Designing a minibinder against a Vibrio OmpR/PhoB-type domain

Our target is a Vibrio protein containing an OmpR/PhoB-type domain, and the sequence here may be just one domain of it. The binding site is built mostly from strands and loops, with hydrophobic side chains lying among polar and charged ones.

Target sequence: MNNEIYLGDLTLDTETRNITNKQGNKIHLRPHLFAVLCLLLENPGQPVPRKDIVSVCWDNQPMPTQALTNVVYYLRNVFIRLRVSNIKIVTIPRYGYTLFIIPNTDERDRLASEKHPKASTQQLSSAHSGE

The starting design, a helical minibinder of 70 residues: QLDITITEFLKAMQLYMREIGRSLNSEEGLKAAIAFSSIVKERTNNPEVREVADILIDYFSKDLEAIRNQ

A model of the two together, with the target as the first chain:
């Protein structure tokens, strides 16, 4: 069962909404934190308009004005606490947010060899392709 | 002379940093990100792209100073 998303040093467990670093430090993400992170991770570098994040992650339900801003603040602190050096969420004023993720050269090579190639890729792709 | 959208700029930044393989938490990676953003700022005809390039330069410059002060 491929319930995991690999992002350099991070592993996201989609069933438990836990994010874990290479050292085994684990942080549980509340539903909106997890949903926003996953949405931004679908297309790194792609800016996501604020309205699209709300539509997907809050189902267009009424939300506090600062809710998305607070979610992004907490996600940034999660990366700091997990000592993630290659992920950054950037605020695009009056538009939304974008996520950059850049694996280190050594980590990229190591992770590519340690991955469960077909299963992990298919699981990530099956969120797209649904097969 | 550079006719790109905000989305094209940000996706290009992601691809560039991935190709050079540098961490955004390293001095070299931050300098590369700043240089890329500065080139786009200088060459773009789109004031919205210029604004975003300034934002990225500011973001990465603050991170660079934080690393140098550690």
């Amino acid at each position: 069962m491929n319930n995991e998303i690999y992002l350099g040093d991070l592993t996201l467990d989609t069933e438990t909404r836990n994010i874990t670093n290479k050292q085994g430090n684990k942080i549980h993400l509340r539903p909106h934190l997890f949903a926003v992170l996953c949405l931004l991770l679908e297309n790194p570098g792609q800016p996501v308009p604020r309205k699209d994040i709300v539509s997907v992650c809050w189902d267009n339900q009424p939300m506090p004005t600062q809710a998305l801003t607070n979610v992004v603040y907490y996600l940034r602190n999660v990366f700091i606490r997990l000592r993630v050096s290659n992920i950054k969420i950037v605020t695009i004023p009056r538009y939304g947010y974008t996520l950059f993720i850049i694996p280190n050269t050594d980590e990229r090579d190591r992770l590519a060899s340690e991955k469960h190639p077909k299963a992990s890729t298919q699981q990530l792709s099956s969120a797209h392709s649904g097969e | 002379q550079l006719d790109i959208t905000i989305t094209e700029f940000l996706k290009a930044m992601q691809l560039y940093m991935r190709e050079i393989g540098r961490s955004l938490n390293s001095e070299e990676g931050l300098k590369a990100a700043i240089a890329f953003s500065s080139i786009v700022k200088e060459r773009t005809n789109n004031p919205e792209v210029r604004e975003v390039a300034d934002i990225l330069i500011d973001y990465f410059s603050k991170d660079l100073e934080a690393i140098r002060n550690q």

At the outset, the binder's first helix lies against target residues P44 to P47 and F100, the following loop reaches K88 and I102, and the third helix covers the stretch from K88 to R94. All structures and binding effects here are computed by a model, and none is an experimental measurement. Each mutant is compared with the reference, meaning the best design so far.

Binder M13, in the first helix, rests on target F100. What does M13→W do?

Prediction: affinity decreases sharply in the model, and the binder can no longer be placed reliably. Tryptophan's double ring may be too bulky for this space.

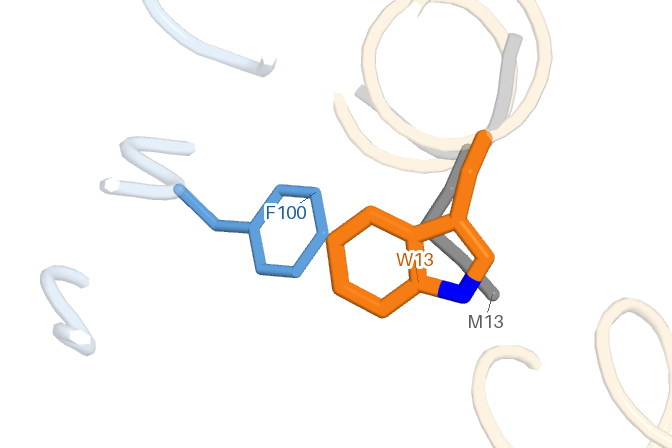
M13→W overlaid on the reference pose near target F100, with the old side chain gray, the new one orange and target residues blue. These views use one predicted model apiece and draw its polar contacts as dashes; the text goes by what most predictions agree on, which may be fewer bonds.

Binder R22, in the loop, only grazes target I102. How does R22→F fare?

Prediction: the change is expected to be neutral. The phenylalanine lies against target R108, apparently for no net gain, and we keep arginine.

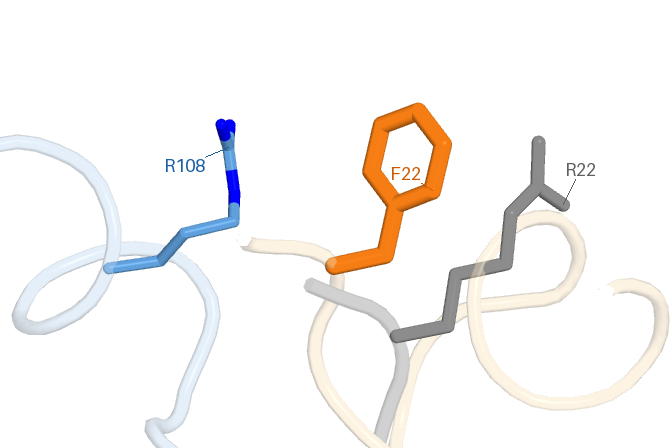
R22→F beside target R108.

R18, in the binder's first helix, also just brushes target I102. What about R18→V?

Prediction: this mutant ranks better and becomes the reference. Valine sits against target P103, while binder M17 reaches F100 and binder R22 forms a salt bridge with D109. A compact nonpolar side chain probably suits the proline surface better than a long charged one.

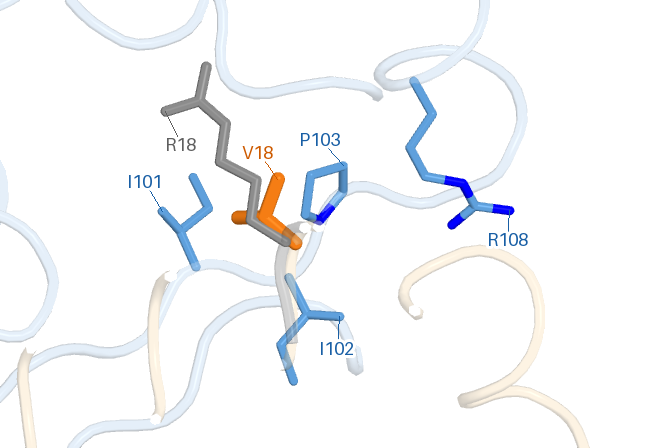
R18→V with target I101, I102, P103 and R108.

Binder K11, in the first helix, leans on target Q46. What follows from reversing its charge with K11→E?

Prediction: modelled binding is reduced. Glutamate still touches Q46 and hydrogen bonds to it, and its backbone bonds to that of target G45, but the binder's R22 salt bridge disappears. The new bonds may not repay that loss.

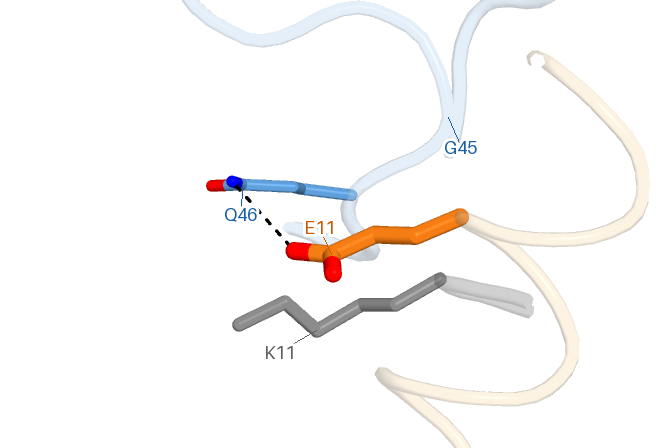
K11→E with target G45 and Q46.

In the third helix, binder L56 contacts target V90 and F100. What do you expect from L56→H?

Prediction: it ranks far worse, with no dependable binding geometry. A polar ring is probably a poor partner for these hydrophobic residues.

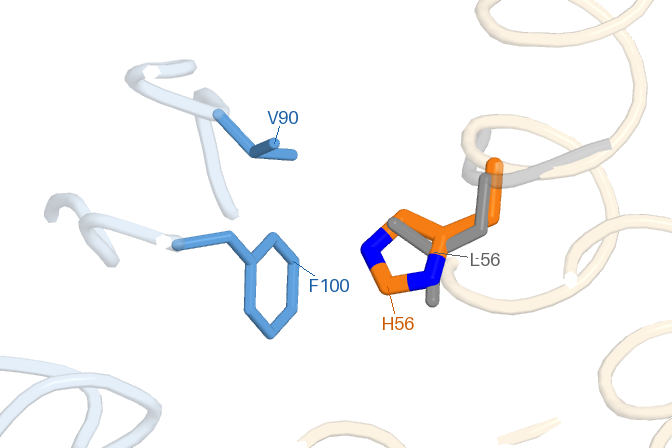
L56→H overlaid on the reference pose, with target V90 and F100.

Return to binder M13 and its partner, target F100. How does M13→Y compare with the reference?

Prediction: computed binding is essentially unchanged, so methionine stays. Tyrosine keeps the F100 contact, though the binder's R22 salt bridge is lost. The position evidently accepts an aromatic ring, suggesting that tryptophan's problem is size or shape.

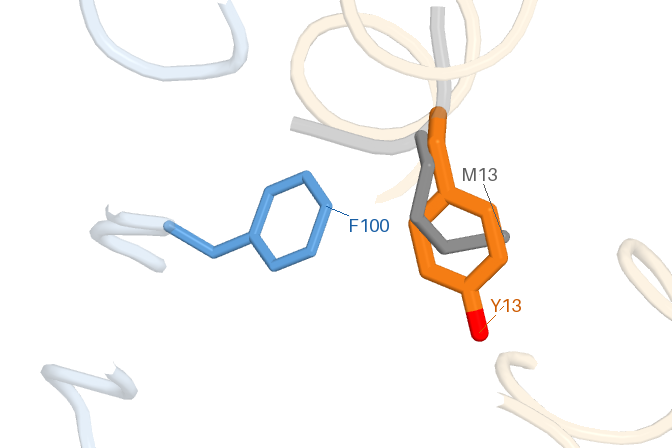
M13→Y near target F100, with the reference overlaid on the mutant's pose.

Binder Q14, in the first helix, touches target P44, G45 and F100 and hydrogen bonds to the backbone of I101. What happens with Q14→D?

Prediction: the change is modelled as strongly deleterious, and no trustworthy complex emerges. Aspartate is shorter, charged and unable to donate a hydrogen bond, so it may fail to satisfy the target's backbone.

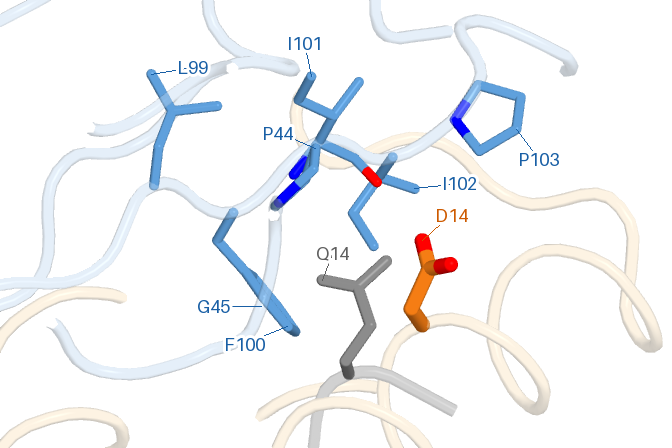
Q14→D among target residues including P44, G45, F100 and I101.

Consider binder L56 again, against target V90 and F100. Where does L56→R rank?

Prediction: far worse, and the binder's placement becomes uncertain. Burying a charge against this nonpolar patch is probably costly.

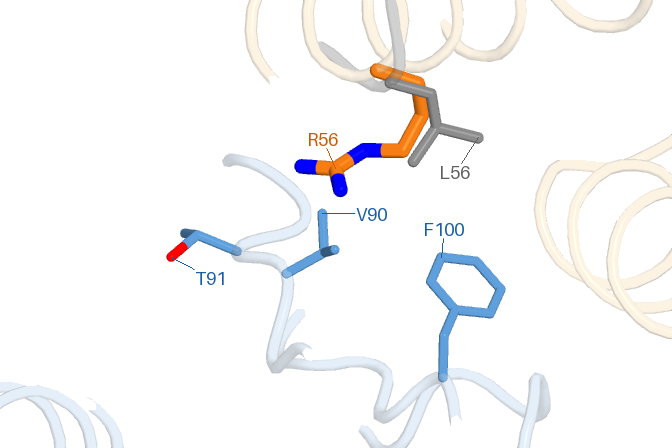
L56→R overlaid on the reference pose, with target V90, T91 and F100.

In the binder's first helix, I6 skims target I92, and L10 contacts P47, I92, T98 and F100. In its third, I55 rests on target P93. What do I6→T, L10→F and I55→N do together?

Prediction: computed affinity decreases greatly. T6 grazes target P47, F10 trades F100 for G45, and N55 stays on P93. Contacts appear elsewhere, but binder V52 and L56 leave I92 and V90, and the R22 salt bridge goes. Disturbed hydrophobic packing is a plausible cause, though we cannot blame any single change.

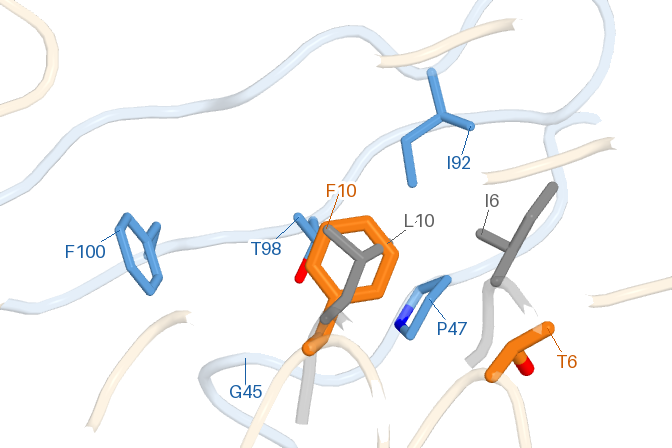
L10→F and I6→T with target G45, P47, I92, T98 and F100.

Binder Q14 meets target P44, G45, F100 and I101, whereas S23 in the binder's loop and D54 in its third helix make no lasting target contact. What about Q14→H, S23→D and D54→K?

Prediction: modelled binding is improved, and all three changes enter the reference. The binder shifts. H14 retains glutamine's packing and hydrogen bonds to the backbones of target P44 and I101. D23 meets target S85, N86 and I102, while K54 stays clear. Binder K11 and L24 gain backbone hydrogen bonds and L24 reaches F100, although M17 and L24 leave I102 and the R22 salt bridge is lost. Better anchoring of helix and loop may be responsible, but this mutant cannot divide the credit.

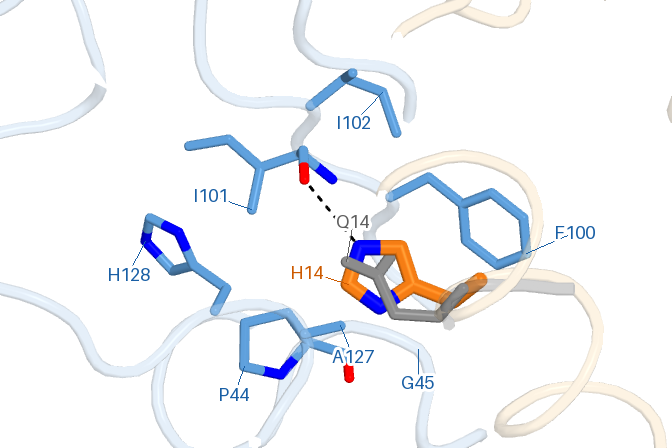
Q14→H among target residues including P44, G45, F100 and I101.

Along the binder's first helix, M13 touches target F100, L15 has no stable partner, and the backbone of E19 hydrogen bonds to target R108. How do M13→I, L15→I and E19→N fare together?

Prediction: this is a much poorer predicted binder. I13 still touches F100, but neither I15 nor N19 engages the target. The pose moves, giving binder Y59 and F60 new contacts while H14 loses its bond to P44, M17 leaves F100 and D23 leaves N86. All three replacements favor helices less, which may contribute, but their effects are not separated.

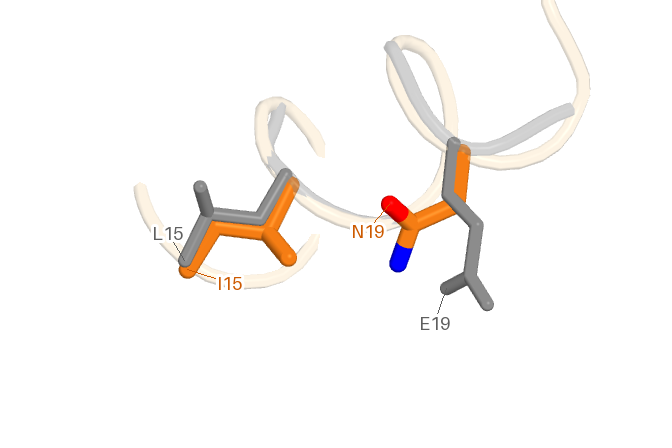
E19→N and L15→I, with the reference overlaid on the mutant's pose and no target residue near enough to draw.

Binder E48, in the third helix, has no persistent target contact. What is the effect of E48→K?

Prediction: it ranks worse. Lysine finds no partner either, while binder L10 loses F100 and binder L56 loses I92. The contacts do not explain how this change causes those losses.

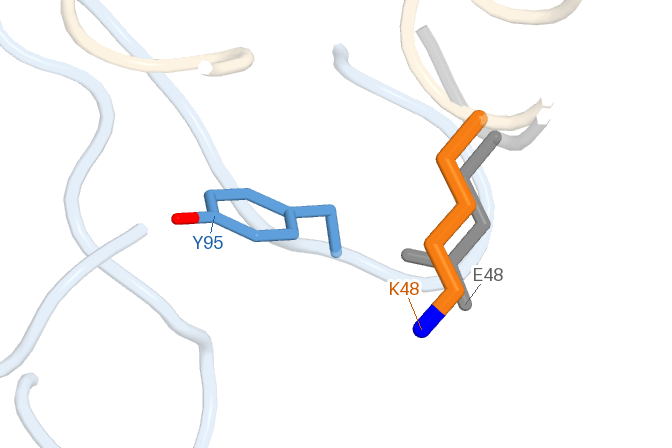
E48→K near target Y95.

In the present reference, binder L56 rests on target I92. What does L56→N do?

Prediction: expected affinity decreases. Asparagine does not hold the target, binder L10 leaves F100, and binder K11 loses its backbone bond to G45. Together with histidine and arginine, this suggests that position 56 needs a nonpolar side chain.

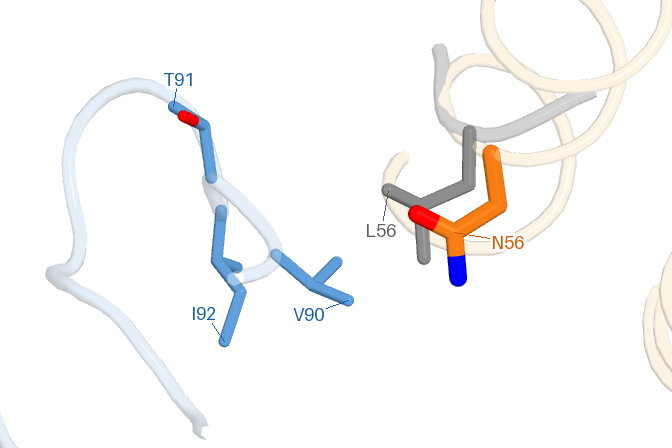
L56→N with target V90, T91 and I92.

Binder L10 sits among target P47, I92 and F100. What happens when L10→I moves the branch in its side chain?

Prediction: the change is computed to be beneficial and joins the reference. Isoleucine keeps the same partners. Binder T7 gains a hydrogen bond to target Y95, and binder L56 and Y59 reach P93 and T91, while K11, M17 and V52 give up contacts. The altered shape may let both helices settle more favorably.

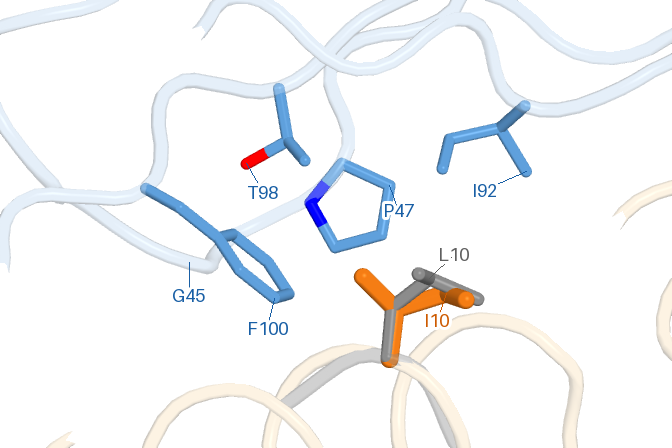
L10→I with target G45, P47, I92, T98 and F100, the reference overlaid on the mutant's pose.

Binder E19, in the first helix, now lacks a stable target contact. How does E19→K rank?

Prediction: about the same, and the reference stands. Lysine also stays unengaged, which probably explains why the charge matters little.

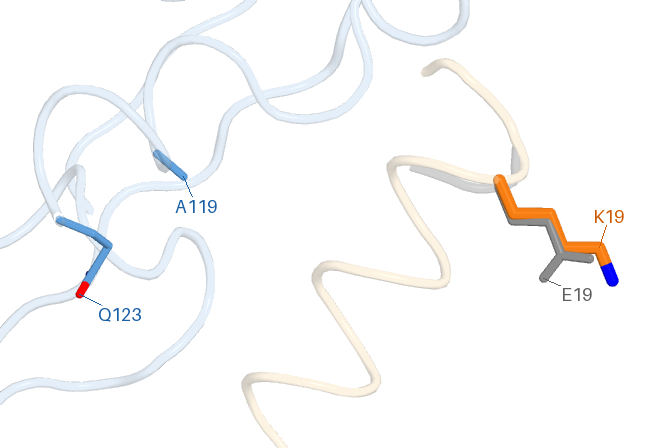
E19→K near target A119 and Q123.

In the binder's loop, N25 lies against target S85 and hydrogen bonds to its backbone. What about N25→Y?

Prediction: modelled binding is greatly reduced. Tyrosine touches target S85 and K88 and bonds to the backbone of I87 instead. Despite some gains nearby, binder D23 loses N86 and I102, and binder K11 loses Q46. The large ring may force the loop into a less favorable arrangement.

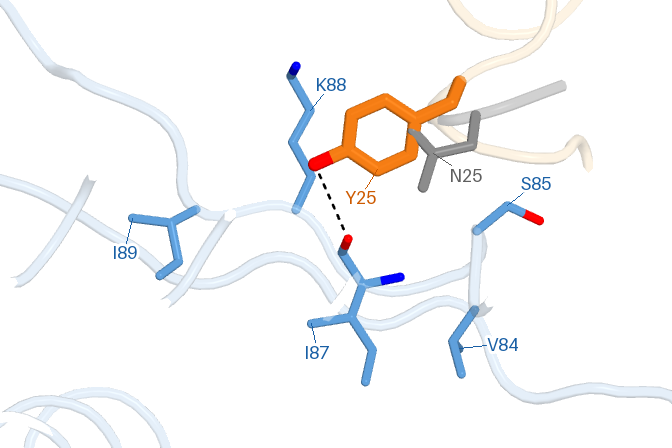
N25→Y with target V84, S85, I87, K88 and I89.

Binder E19 remains without a regular partner. What does an aromatic ring do there, in E19→Y?

Prediction: expected binding is about unchanged, and glutamate stays. Tyrosine makes no lasting contact, consistent with a side chain outside the interface.

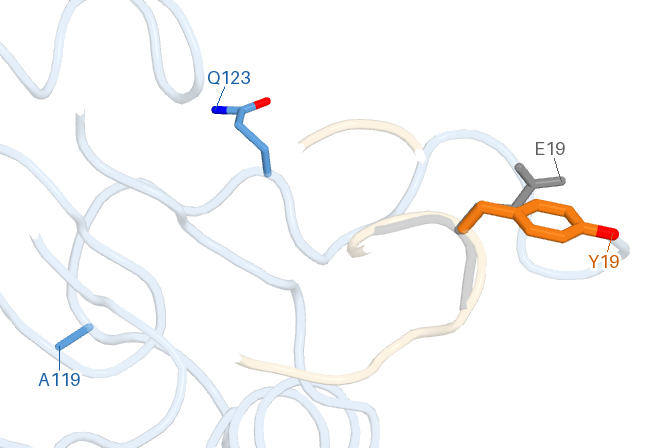
E19→Y near target A119 and Q123.

Binder H14 contacts target P44, G45 and F100 and bonds to the I101 backbone. Binder D23 touches S85, N86 and I102, while I39, in the second helix, has no steady partner on the target. What do you expect from H14→L, D23→H and I39→T?

Prediction: the mutant ranks far worse and has no reliable bound pose. Leucine cannot make histidine's hydrogen bond, but the other changes could also disturb the loop or the fold.

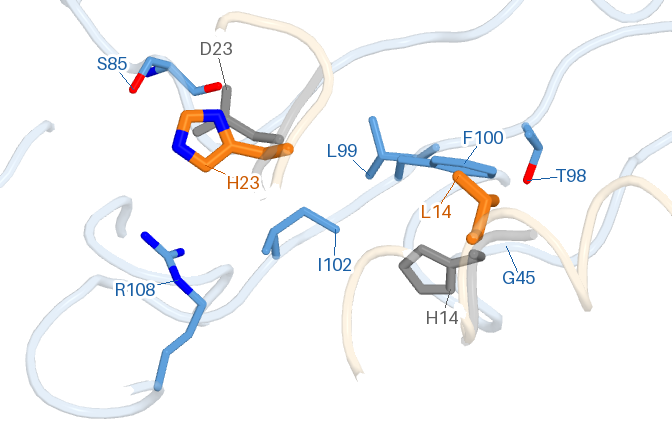
H14→L and D23→H overlaid on the reference pose, with target residues including G45, S85, F100 and I102.

Binder H14 still has those contacts with P44, G45, F100 and I101. What if H14→Q alone restores the starting residue?

Prediction: computed affinity decreases steeply. Glutamine keeps F100 and the I101 bond but loses P44 and G45. The pose shifts, with binder I6 and T7 leaving target Y95 for other partners. This isolates histidine as important in the present design, perhaps because its ring spans the gap between the target's loop and strand.

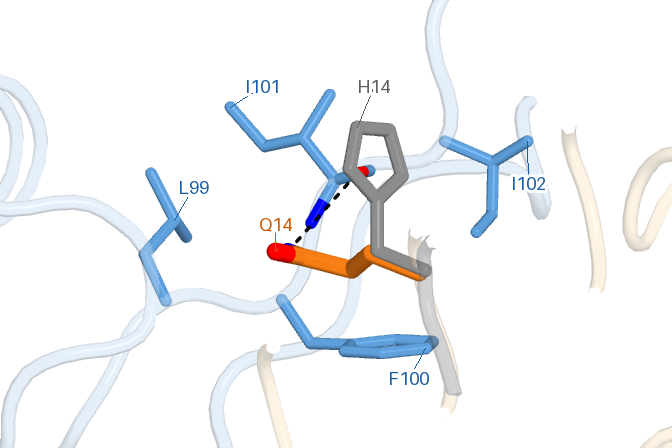
H14→Q with target L99, F100, I101 and I102, the reference overlaid on the mutant's pose.

The best design overall carries L10→I, Q14→H, R18→V, S23→D and D54→K. It ranks far better than the start, and its interface is predicted with confidence.

Final sequence: QLDITITEFIKAMHLYMVEIGRDLNSEEGLKAAIAFSSIVKERTNNPEVREVAKILIDYFSKDLEAIRNQ

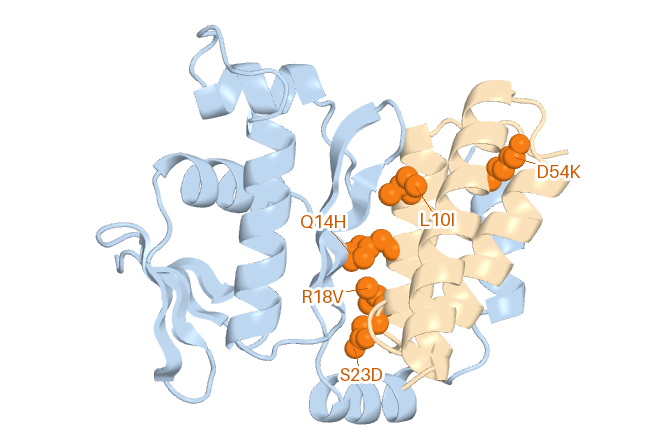
The final complex, with the target pale blue, the binder pale orange and side chains that differ from the start as orange spheres.

So what does this target want from a binder? The predictions favor a first helix fitted closely around target P47, I92 and F100. That means isoleucine at binder position 10, methionine or tyrosine at 13, and histidine at 14, where it both packs against P44 and G45 and bonds to the I101 backbone. At 18 they favor a small nonpolar valine against target P103.

In the binder's loop, the favored design places the short polar residues D23 and N25 by target S85, with L24 against K88 and F100, although D23 is never tested alone. In the third helix, the predictions prefer leucine at 56, which joins I55 and Y59 on target P93. Binder E51 and D63 form salt bridges with R94 and K88, but their contribution is untested. Position 19 tolerates quite different side chains.

The predictions disfavor polar or charged residues at binder position 56, tryptophan at 13, aspartate at 14, tyrosine at 25, and charge reversal at 11 or 48. They also show that a change can add hydrogen bonds and still rank worse, so judge each one by what happens across the whole interface.